Client: My target is 3-dehydroquinate dehydratase from Bacillus cereus, and the site features an exposed phenylalanine on a helix. I am starting from a 78-residue minibinder.

Target sequence: MKKVLLVNGPNLNRLGVREVNVYGKGTLATLEADMKQEAEAMGVELECFQSNHEGAIIDRIHEAEDIYEGIILNPGAFTHYSYAIRDAIASISIPVIEVHISNIHQRESFRHESVTAAVCAGQIVGFGFYGYKLALFALMEKLREA

Starting binder: SLKAKSYNGKLVSSEEKDGKLYFEADIDGKIATFESDSSKGYEGKIFAAKANLDGKDYYALVKIKDDKVYVLVIEEIN

Structure prediction before any mutation:
Amino acid sequence: MKKVLLVNGPNLNRLGVREVNVYGKGTLATLEADMKQEAEAMGVELECFQSNHEGAIIDRIHEAEDIYEGIILNPGAFTHYSYAIRDAIASISIPVIEVHISNIHQRESFRHESVTAAVCAGQIVGFGFYGYKLALFALMEKLREA
Amino acid sequence: SLKAKSYNGKLVSSEEKDGKLYFEADIDGKIATFESDSSKGYEGKIFAAKANLDGKDYYALVKIKDDKVYVLVIEEIN
């Protein structure tokens, strides 16, 4: 049975509370529940992890290589400046699909750049919570190719 | 069970404008058009796009490599 890890980075535990007009009304709990249901329908075991701590995310990415077939990662703000997370992704052999809820191509130029995308197998931006479902499909397609 | 349909096509044109990627692909003699907010990773990497196929819009996963376009159509956008 294929196992997949969903990692949500800093402040994503505040979904549905802050910036609802940017991120929508859904919560982390509803996202995780919906994604586990979607994975179950595909015969996939999905485990969820959220942390505001860079080191915890790095450690979990390292551990994931021996446990999971792939990672769906929303690194939050770390997307734009965490070379440490970039290096963690580059150091493992399982595919990582990067996902973002919001439209990151607007306004501040630093939000348009991802330092992690280059070491990921793919990136999904601007589809809201549906983007996580797309990331799961992308990961399964990538694993089919292997 | 995954019910998505896959297609293979050939890249016809692409343009990056205002942080979005727009491209066209020839799929079995028909032109499909695509729009994506992803600014990175379209060469050899999988990304999501809004695809227009035969006048209908879909959520799609796309990979472009060496002018070949692989498309996995996920769900129609209503």
């Amino acid at each position: 049975m294929k196992k997949v890890l969903l990692v949500n980075g800093p402040n994503l535990n505040r979904l549905g509370v802050r910036e609802v007009n940017v991120y929508g009304k859904g919560t982390l709990a509803t996202l995780e529940a919906d994604m586990k249901q979607e994975a179950e329908a595909m015969g996939v075991e999905l485990e969820c992890f959220q942390s505001n701590h860079e080191g915890a995310i790095i450690d979990r990415i390292h551990e994931a290589e021996d446990i999971y077939e792939g990672i769906i990662l929303n690194p939050g703000a770390f997307t734009h400046y965490s070379y440490a997370i970039r290096d963690a992704i580059a150091s493992i052999s399982i595919p990582v699909i990067e996902v973002h809820i919001s439209n990151i191509h607007q306004r501040e130029s630093f939000r348009h750049e991802s330092v992690t995308a280059a070491v990921c197998a793919g990136q999904i931006v601007g589809f809201g919570f549906y983007g996580y479902k797309l990331a799961l499909f992308a990961l399964m397609e990538k694993l089919r190719e292997a | 069970s995954l019910k998505a349909k896959s297609y293979n096509g050939k890249l016809v044109s692409s343009e990056e404008k205002d942080g979005k990627l727009y491209f066209e692909a020839d799929i079995d003699g028909k032109i499909a058009t695509f729009e994506s907010d992803s600014s990175k990773g379209y060469e050899g990497k999988i990304f999501a796009a809004k695809a227009n196929l035969d006048g209908k819009d879909y959520y799609a996963l796309v990979k472009i490599k060496d002018d070949k376009v692989y498309v996995l159509v996920i769900e129609e956008i209503n």

How do the two fit together?

Consultant: All the structures and outcomes here come from prediction, not measurement, and real binding may differ. That phenylalanine is the target's Phe137. Binder residues Leu2, Leu61 and Ile74 rest against it, while the backbone of binder Ile46 hydrogen-bonds to target Ala121 and Gln123, at the edge of a strand. Each variant is compared with its parent, the best design up to that point.

Client: What happens with Ser39 to Thr and Gly41 to Asn in the binder?

Consultant: The pair is predicted to be helpful. Neither loop position has a steady contact beforehand. Now Thr39 hydrogen-bonds to the target's His105 and lies against it, and Asn41 touches target Ala117. Elsewhere, binder Ile46 and Lys50 gain contacts, though Leu61 loses target Leu134. Slightly larger polar side chains probably help the loop reach the surface, but I cannot divide the credit. This variant becomes the parent.

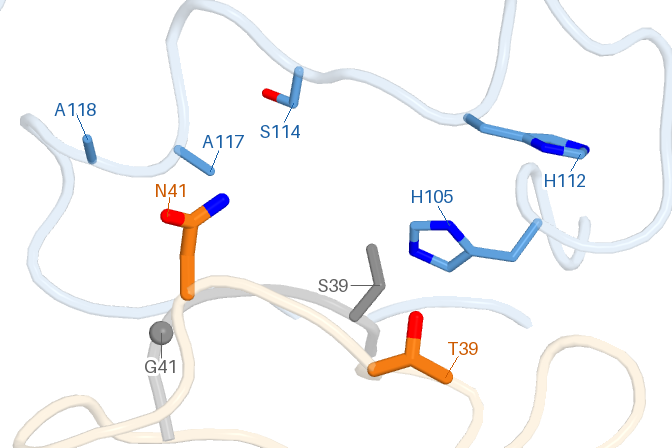
Ser39 to Thr and Gly41 to Asn near target His105 and Ala117, with old side chains in gray, new ones in orange and target residues in blue. Dashes in these pictures mark polar contacts in a single prediction; only those that persist from model to model count as bonds in the text.

Client: How about Tyr59 to Leu with Lys63 to Asn?

Consultant: That variant is predicted to bind more weakly. Leu59 still meets the target's Phe127 and Tyr130, as the tyrosine does, but short, neutral Asn63 gives up the salt bridge to target Glu145. The bridge from binder Glu75 to target Lys133 also goes. Lost charge pairing is a plausible cause, as is the loss of an aromatic ring at 59. The parent stays.

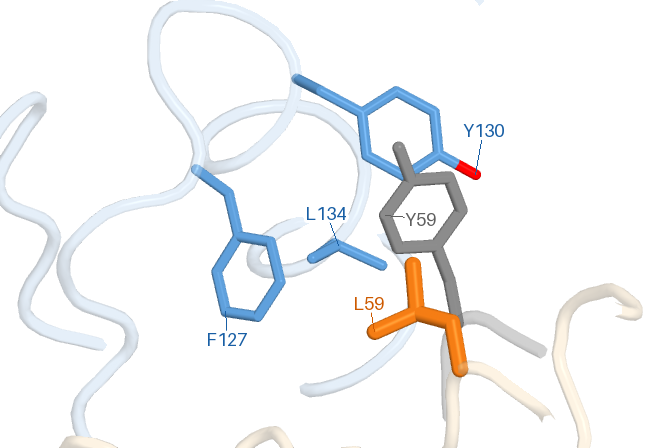
Tyr59 to Leu beside target Phe127, Tyr130 and Leu134.

Client: And Lys50 to Pro?

Consultant: It is predicted to be very harmful, so we keep the lysine. Both residues touch the target's Phe127, but farther away, binder Asp18 and Gly19 lose backbone hydrogen bonds and Asp37 comes off target Val125. Position 50 lies in a strand, and proline, with its constrained backbone and no amide hydrogen, may distort the sheet.

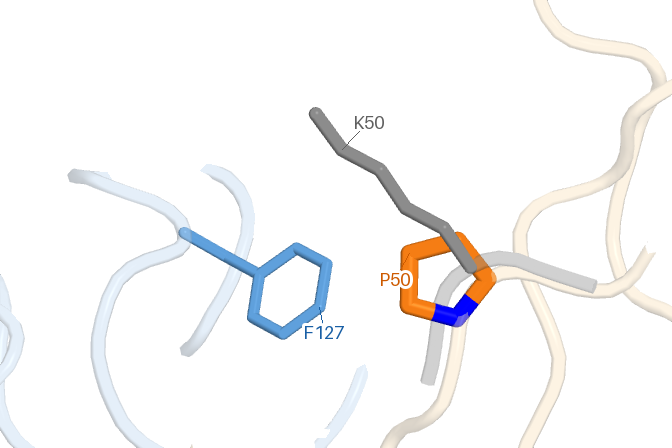
Lys50 to Pro next to target Phe127.

Client: What about Lys45 to Arg together with Tyr59 to Asp?

Consultant: Expect much weaker binding, and no change of parent. Lys45 hydrogen-bonds to the target backbone at Ala118 and Cys120, whereas arginine shifts to Ala117 and Ala118. Asp59 hydrogen-bonds to target Tyr130 but abandons Phe127. Binder Ile46 and Tyr70 lose contacts too. A small charged group is probably a poor cover for an aromatic patch, although either substitution could be responsible.

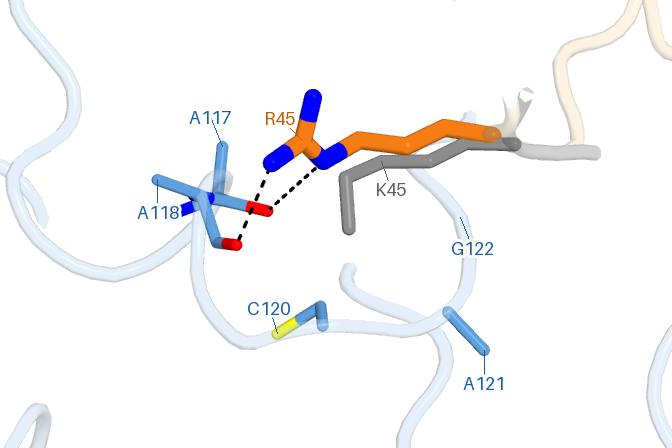
Lys45 to Arg near target Ala117, Ala118 and Cys120.

Client: Suppose we combine Asp37 to Lys, Lys45 to Ala, Ala48 to Val and Leu61 to Met.

Consultant: The combination is predicted to be severely harmful and is dropped. It has no reliable placement on the target, so I can reason only from the parent. There, Asp37 hydrogen-bonds to target Asn103, Lys45 bonds to the target backbone, Ala48 fits against target Ile124 and Phe127, and Leu61 covers target Phe137 and Ala138. The variant reverses a charge, removes a hydrogen-bond donor and reshapes both nonpolar contacts. Any of these might matter.

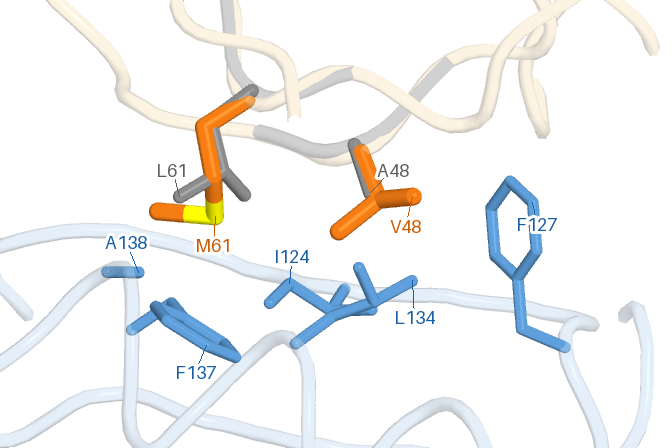
Leu61 to Met and Ala48 to Val, laid onto the parent's pose, near target Ile124, Phe127, Phe137 and Ala138.

Client: What do Gly19 to Gln, Leu61 to Trp, Lys63 to His and Ile74 to Phe do together?

Consultant: This variant is predicted to bind far more weakly, and we leave it behind. Its position on the target is uncertain. In the parent, Gly19 makes a backbone hydrogen bond to target Asn103, Lys63 pairs with target Glu145, and Leu61 and Ile74 share the target's Phe137. Two large rings might crowd that helix, and histidine, shorter and mostly neutral, is a doubtful replacement for lysine.

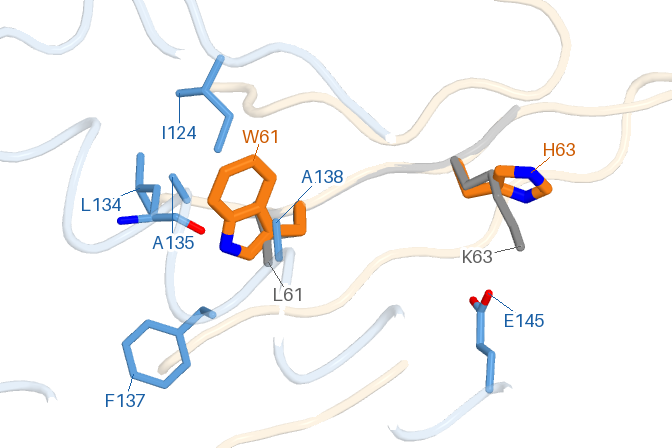
Leu61 to Trp and Lys63 to His, laid onto the parent's pose, near target Phe137, Ala138 and Glu145.

Client: And Asp37 to Asn alone?

Consultant: The prediction is tighter binding. Like the aspartate, Asn37 hydrogen-bonds to the target's Asn103 and touches Val125. It lets go of target Gly126 but adds a hydrogen bond to the Val125 backbone. An amide is about the size of a carboxylate and can donate hydrogen bonds as well as accept them, which likely explains the gain. Asn37 is carried into the new parent.

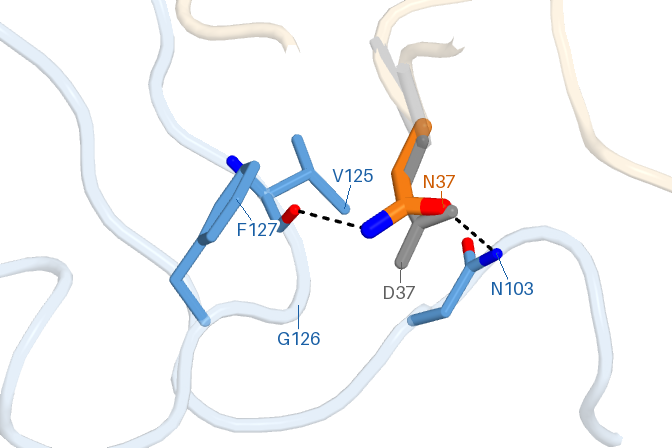
Asp37 to Asn among target Asn103, Val125 and Gly126.

Client: What about Ile74 to Val?

Consultant: That is predicted to be harmless, with no clear benefit, so the parent keeps isoleucine. Valine is a carbon shorter yet still reaches the target's Leu134 and Phe137. Binder Ser38 and Thr39 pick up contacts elsewhere without shifting the outcome. Either branched nonpolar side chain seems to serve here.

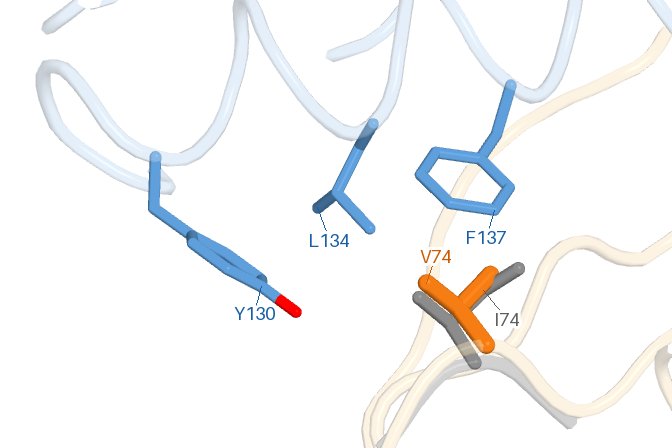
Ile74 to Val against target Leu134 and Phe137.

Client: How does the binder fare with Leu2 to Tyr, Lys45 to Met, Leu61 to Phe and Ile74 to Leu?

Consultant: It is predicted to bind much more weakly, and none of them is kept. Tyr2 stays on the target's Phe137, and Phe61 extends its reach to target Ile124 and Leu134. However, Met45 cannot make lysine's hydrogen bonds and only touches target Gly122, while Leu74 loses Leu134. Binder Ile46 comes away from the helix, and Lys63 loses its salt bridge. The larger ring at 61 may prop the surfaces apart, though nothing here isolates it.

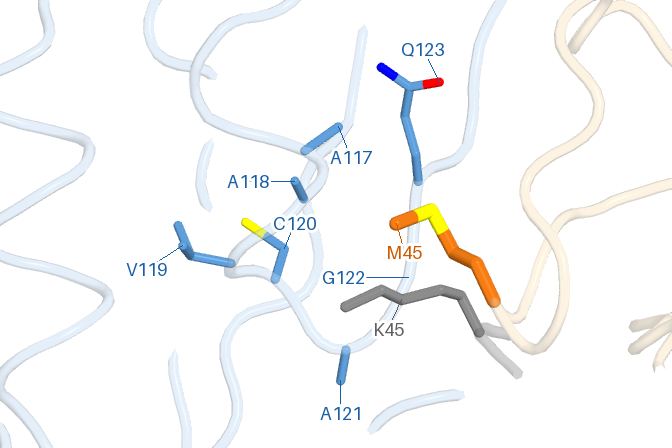
Lys45 to Met near target Ala118, Cys120 and Gly122.

Client: And Ile46 to Glu?

Consultant: A strongly harmful effect is predicted, so isoleucine stays. The backbone hydrogen bonds to target Ala121 and Gln123 survive, but the side chain no longer lies against target Ala138 and Lys142. Binder Tyr70 also parts from target Glu141. I infer that strand pairing alone is not enough, and that this spot wants a nonpolar side chain to fill the space beside the helix.

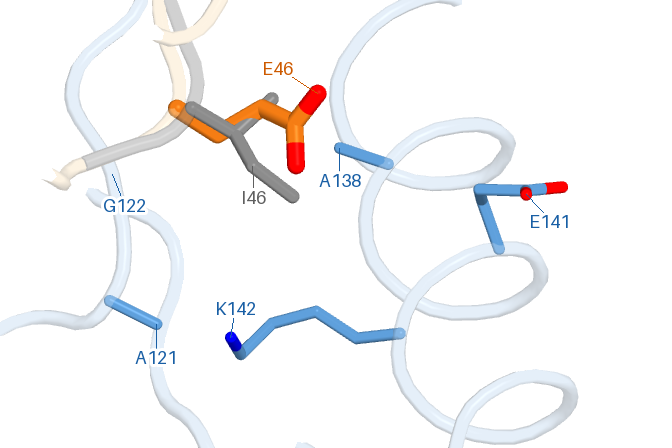
Ile46 to Glu near target Ala138, Glu141 and Lys142.

Client: What of Lys20 to Met plus Ala48 to Pro?

Consultant: Together they are predicted to weaken binding greatly, and the parent stands. No trustworthy complex emerges. In the parent, Lys20 only grazes the target's Asn103 and Gln106, whereas Ala48 sits against Ile124 and Phe127. I suspect the proline more, because it interrupts the strand that pairs with the target, but the methionine cannot be cleared.

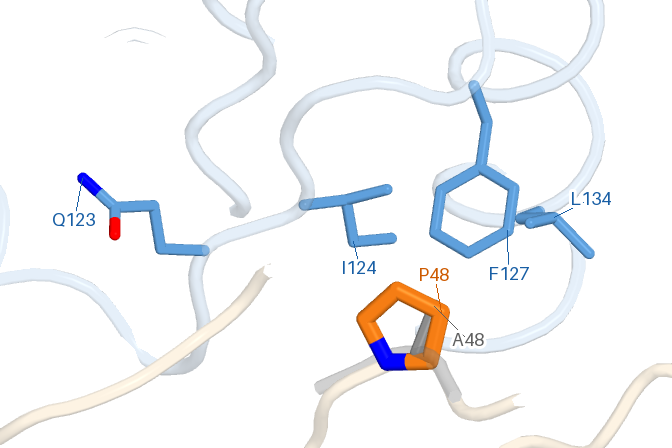
Ala48 to Pro beside target Gln123, Ile124 and Phe127.

Client: What does Leu61 to Glu do?

Consultant: By itself it is predicted to be very harmful, and we retain leucine. The binder no longer settles into a dependable position. Leu61 covers the target's Phe137 and Ala138, and a carboxylate there would presumably be stripped of water with no partner to compensate.

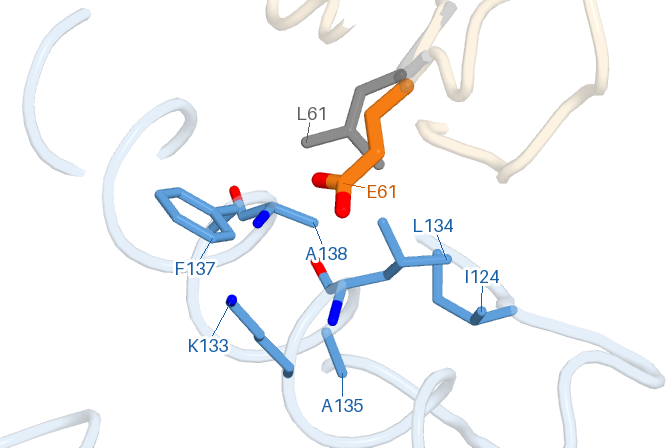
Leu61 to Glu, laid onto the parent's pose, near target Leu134, Phe137 and Ala138.

Client: Consider Leu2 to Ile, Lys20 to Arg, Ile46 to Arg and Tyr70 to Lys.

Consultant: Far weaker binding is predicted, so the parent is unchanged. Ile2 keeps the target's Phe137 and adds Met42, and position 20 remains peripheral. Lys70 lacks the tyrosine's hydrogen bond and packing with target Glu141. Arg46 keeps the strand pairing and forms a salt bridge with target Glu145, but leaves Ala138 and Lys142. That echoes glutamate at 46 and suggests a charge pair cannot replace the nonpolar fit, though the other substitutions may contribute.

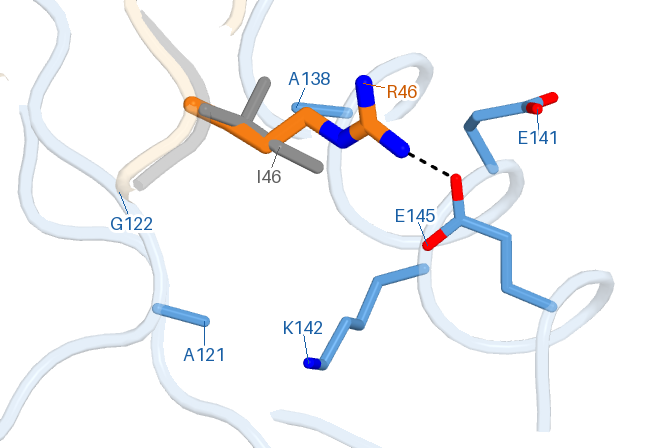
Ile46 to Arg near target Ala138, Lys142 and Glu145.

Client: And Lys45 to Val with Ala48 to Phe?

Consultant: This pair is predicted to do great harm and is set aside. The model finds no convincing way to seat it. Valine cannot supply Lys45's hydrogen bonds to the target backbone, and phenylalanine may be too large for the space Ala48 occupies against target Ile124 and Phe127. Either could suffice.

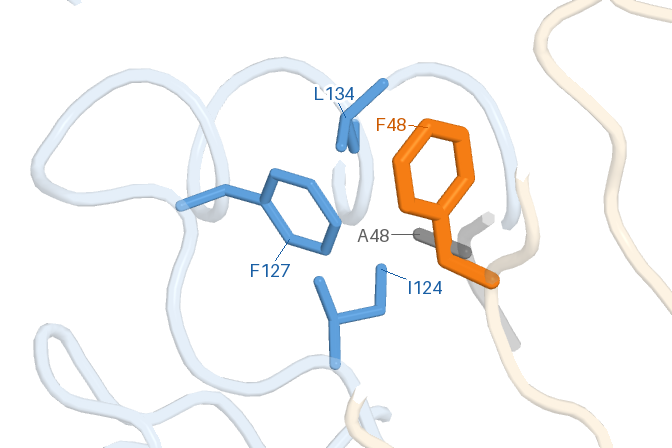
Ala48 to Phe beside target Ile124, Phe127 and Leu134.

Client: What about Leu2 to Ile, Ala4 to Pro, Ser38 to Val and Tyr70 to Asn?

Consultant: This variant is predicted to bind more tightly and becomes the parent. Ile2 holds on to the target's Phe137, and Pro4, in a loop, joins it where alanine has no steady contact. Val38 trades serine's hydrogen bond to the target backbone at Gln123 for packing on Gln123 and Val125, while binder Lys40 and Asn41 gain backbone hydrogen bonds to Gln123. Asn70 loses target Glu141, and binder Asp18 and Gly19 lose their backbone bonds, so those contacts appear dispensable here. Added nonpolar coverage and a better-seated loop may explain the gain, but no single substitution can claim it.

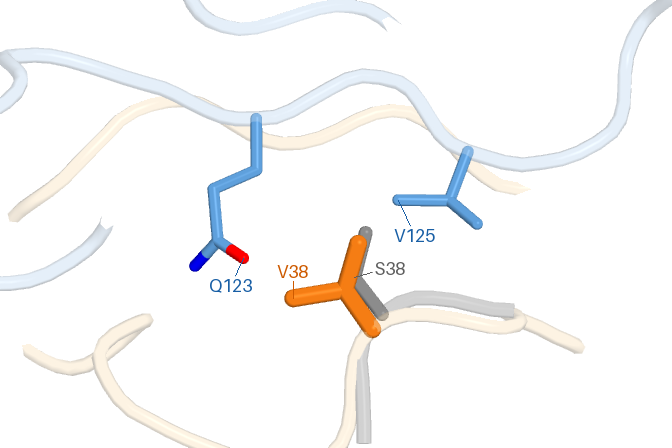
Ser38 to Val against target Gln123 and Val125.

Client: And Tyr42 to Phe with Lys50 to Arg?

Consultant: They are predicted to be harmless but no real improvement, so neither is adopted. Either ring at 42 only brushes the target's Gln123. Arg50 lies more fully on target Phe127 than the lysine does, to no evident advantage. These look like conservative changes at the rim of the site.

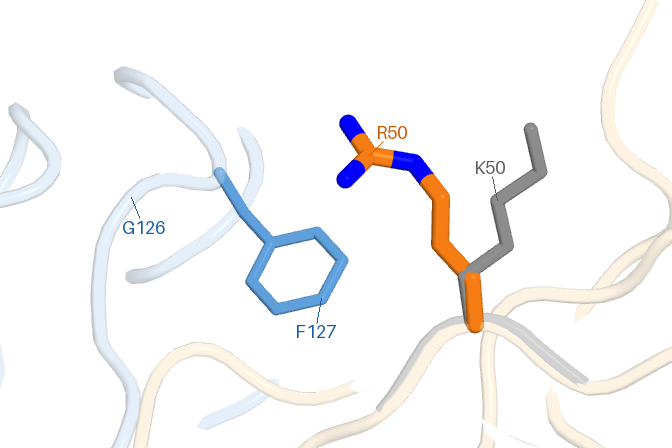
Lys50 to Arg near target Gly126 and Phe127.

Client: Which design comes out best overall?

Consultant: The one carrying Leu2 to Ile, Ala4 to Pro, Asp37 to Asn, Ser38 to Val, Ser39 to Thr, Gly41 to Asn and Tyr70 to Asn. It is predicted to bind far more tightly than the starting binder, and its interface is modelled with confidence.

Final binder: SIKPKSYNGKLVSSEEKDGKLYFEADIDGKIATFESNVTKNYEGKIFAAKANLDGKDYYALVKIKDDKVNVLVIEEIN

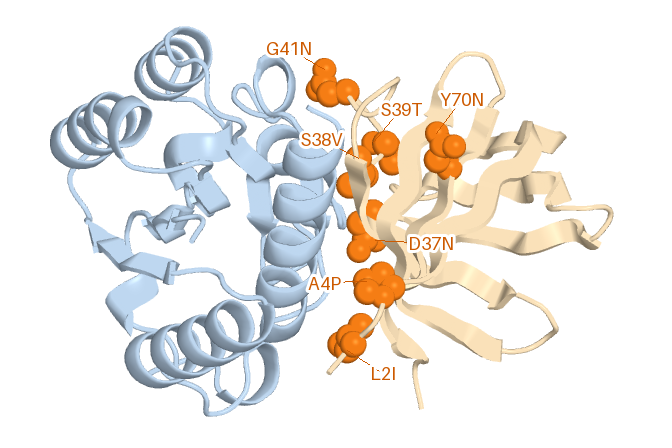
The whole final complex, with the target in pale blue, the binder in pale orange and side chains that differ from the start as orange spheres.

Client: So what does this target want from a binder?

Consultant: The predictions favor a strand paired with the target backbone at Ala121 and Gln123, next to a nonpolar cover for the helix bearing Phe137. Single substitutions argue most clearly for keeping binder Ile46 and Leu61 nonpolar. Isoleucine or valine suits position 74, and Ile2 and Pro4 complete the cover. Around that core, the favored design places an amide at 37 by target Asn103 and Val125, and seats the loop from 38 to 41 against target Gln123.

It also keeps a small Ala48, an aromatic Tyr59, Lys45 bonded to the target backbone, and salt bridges from Lys63 to target Glu145 and from Glu75 to target Lys133. Support for these is less direct, since none is changed alone. The predictions disfavor charges at 46 and 61, proline in the pairing strand and, more tentatively, bulky rings at 48 and 61.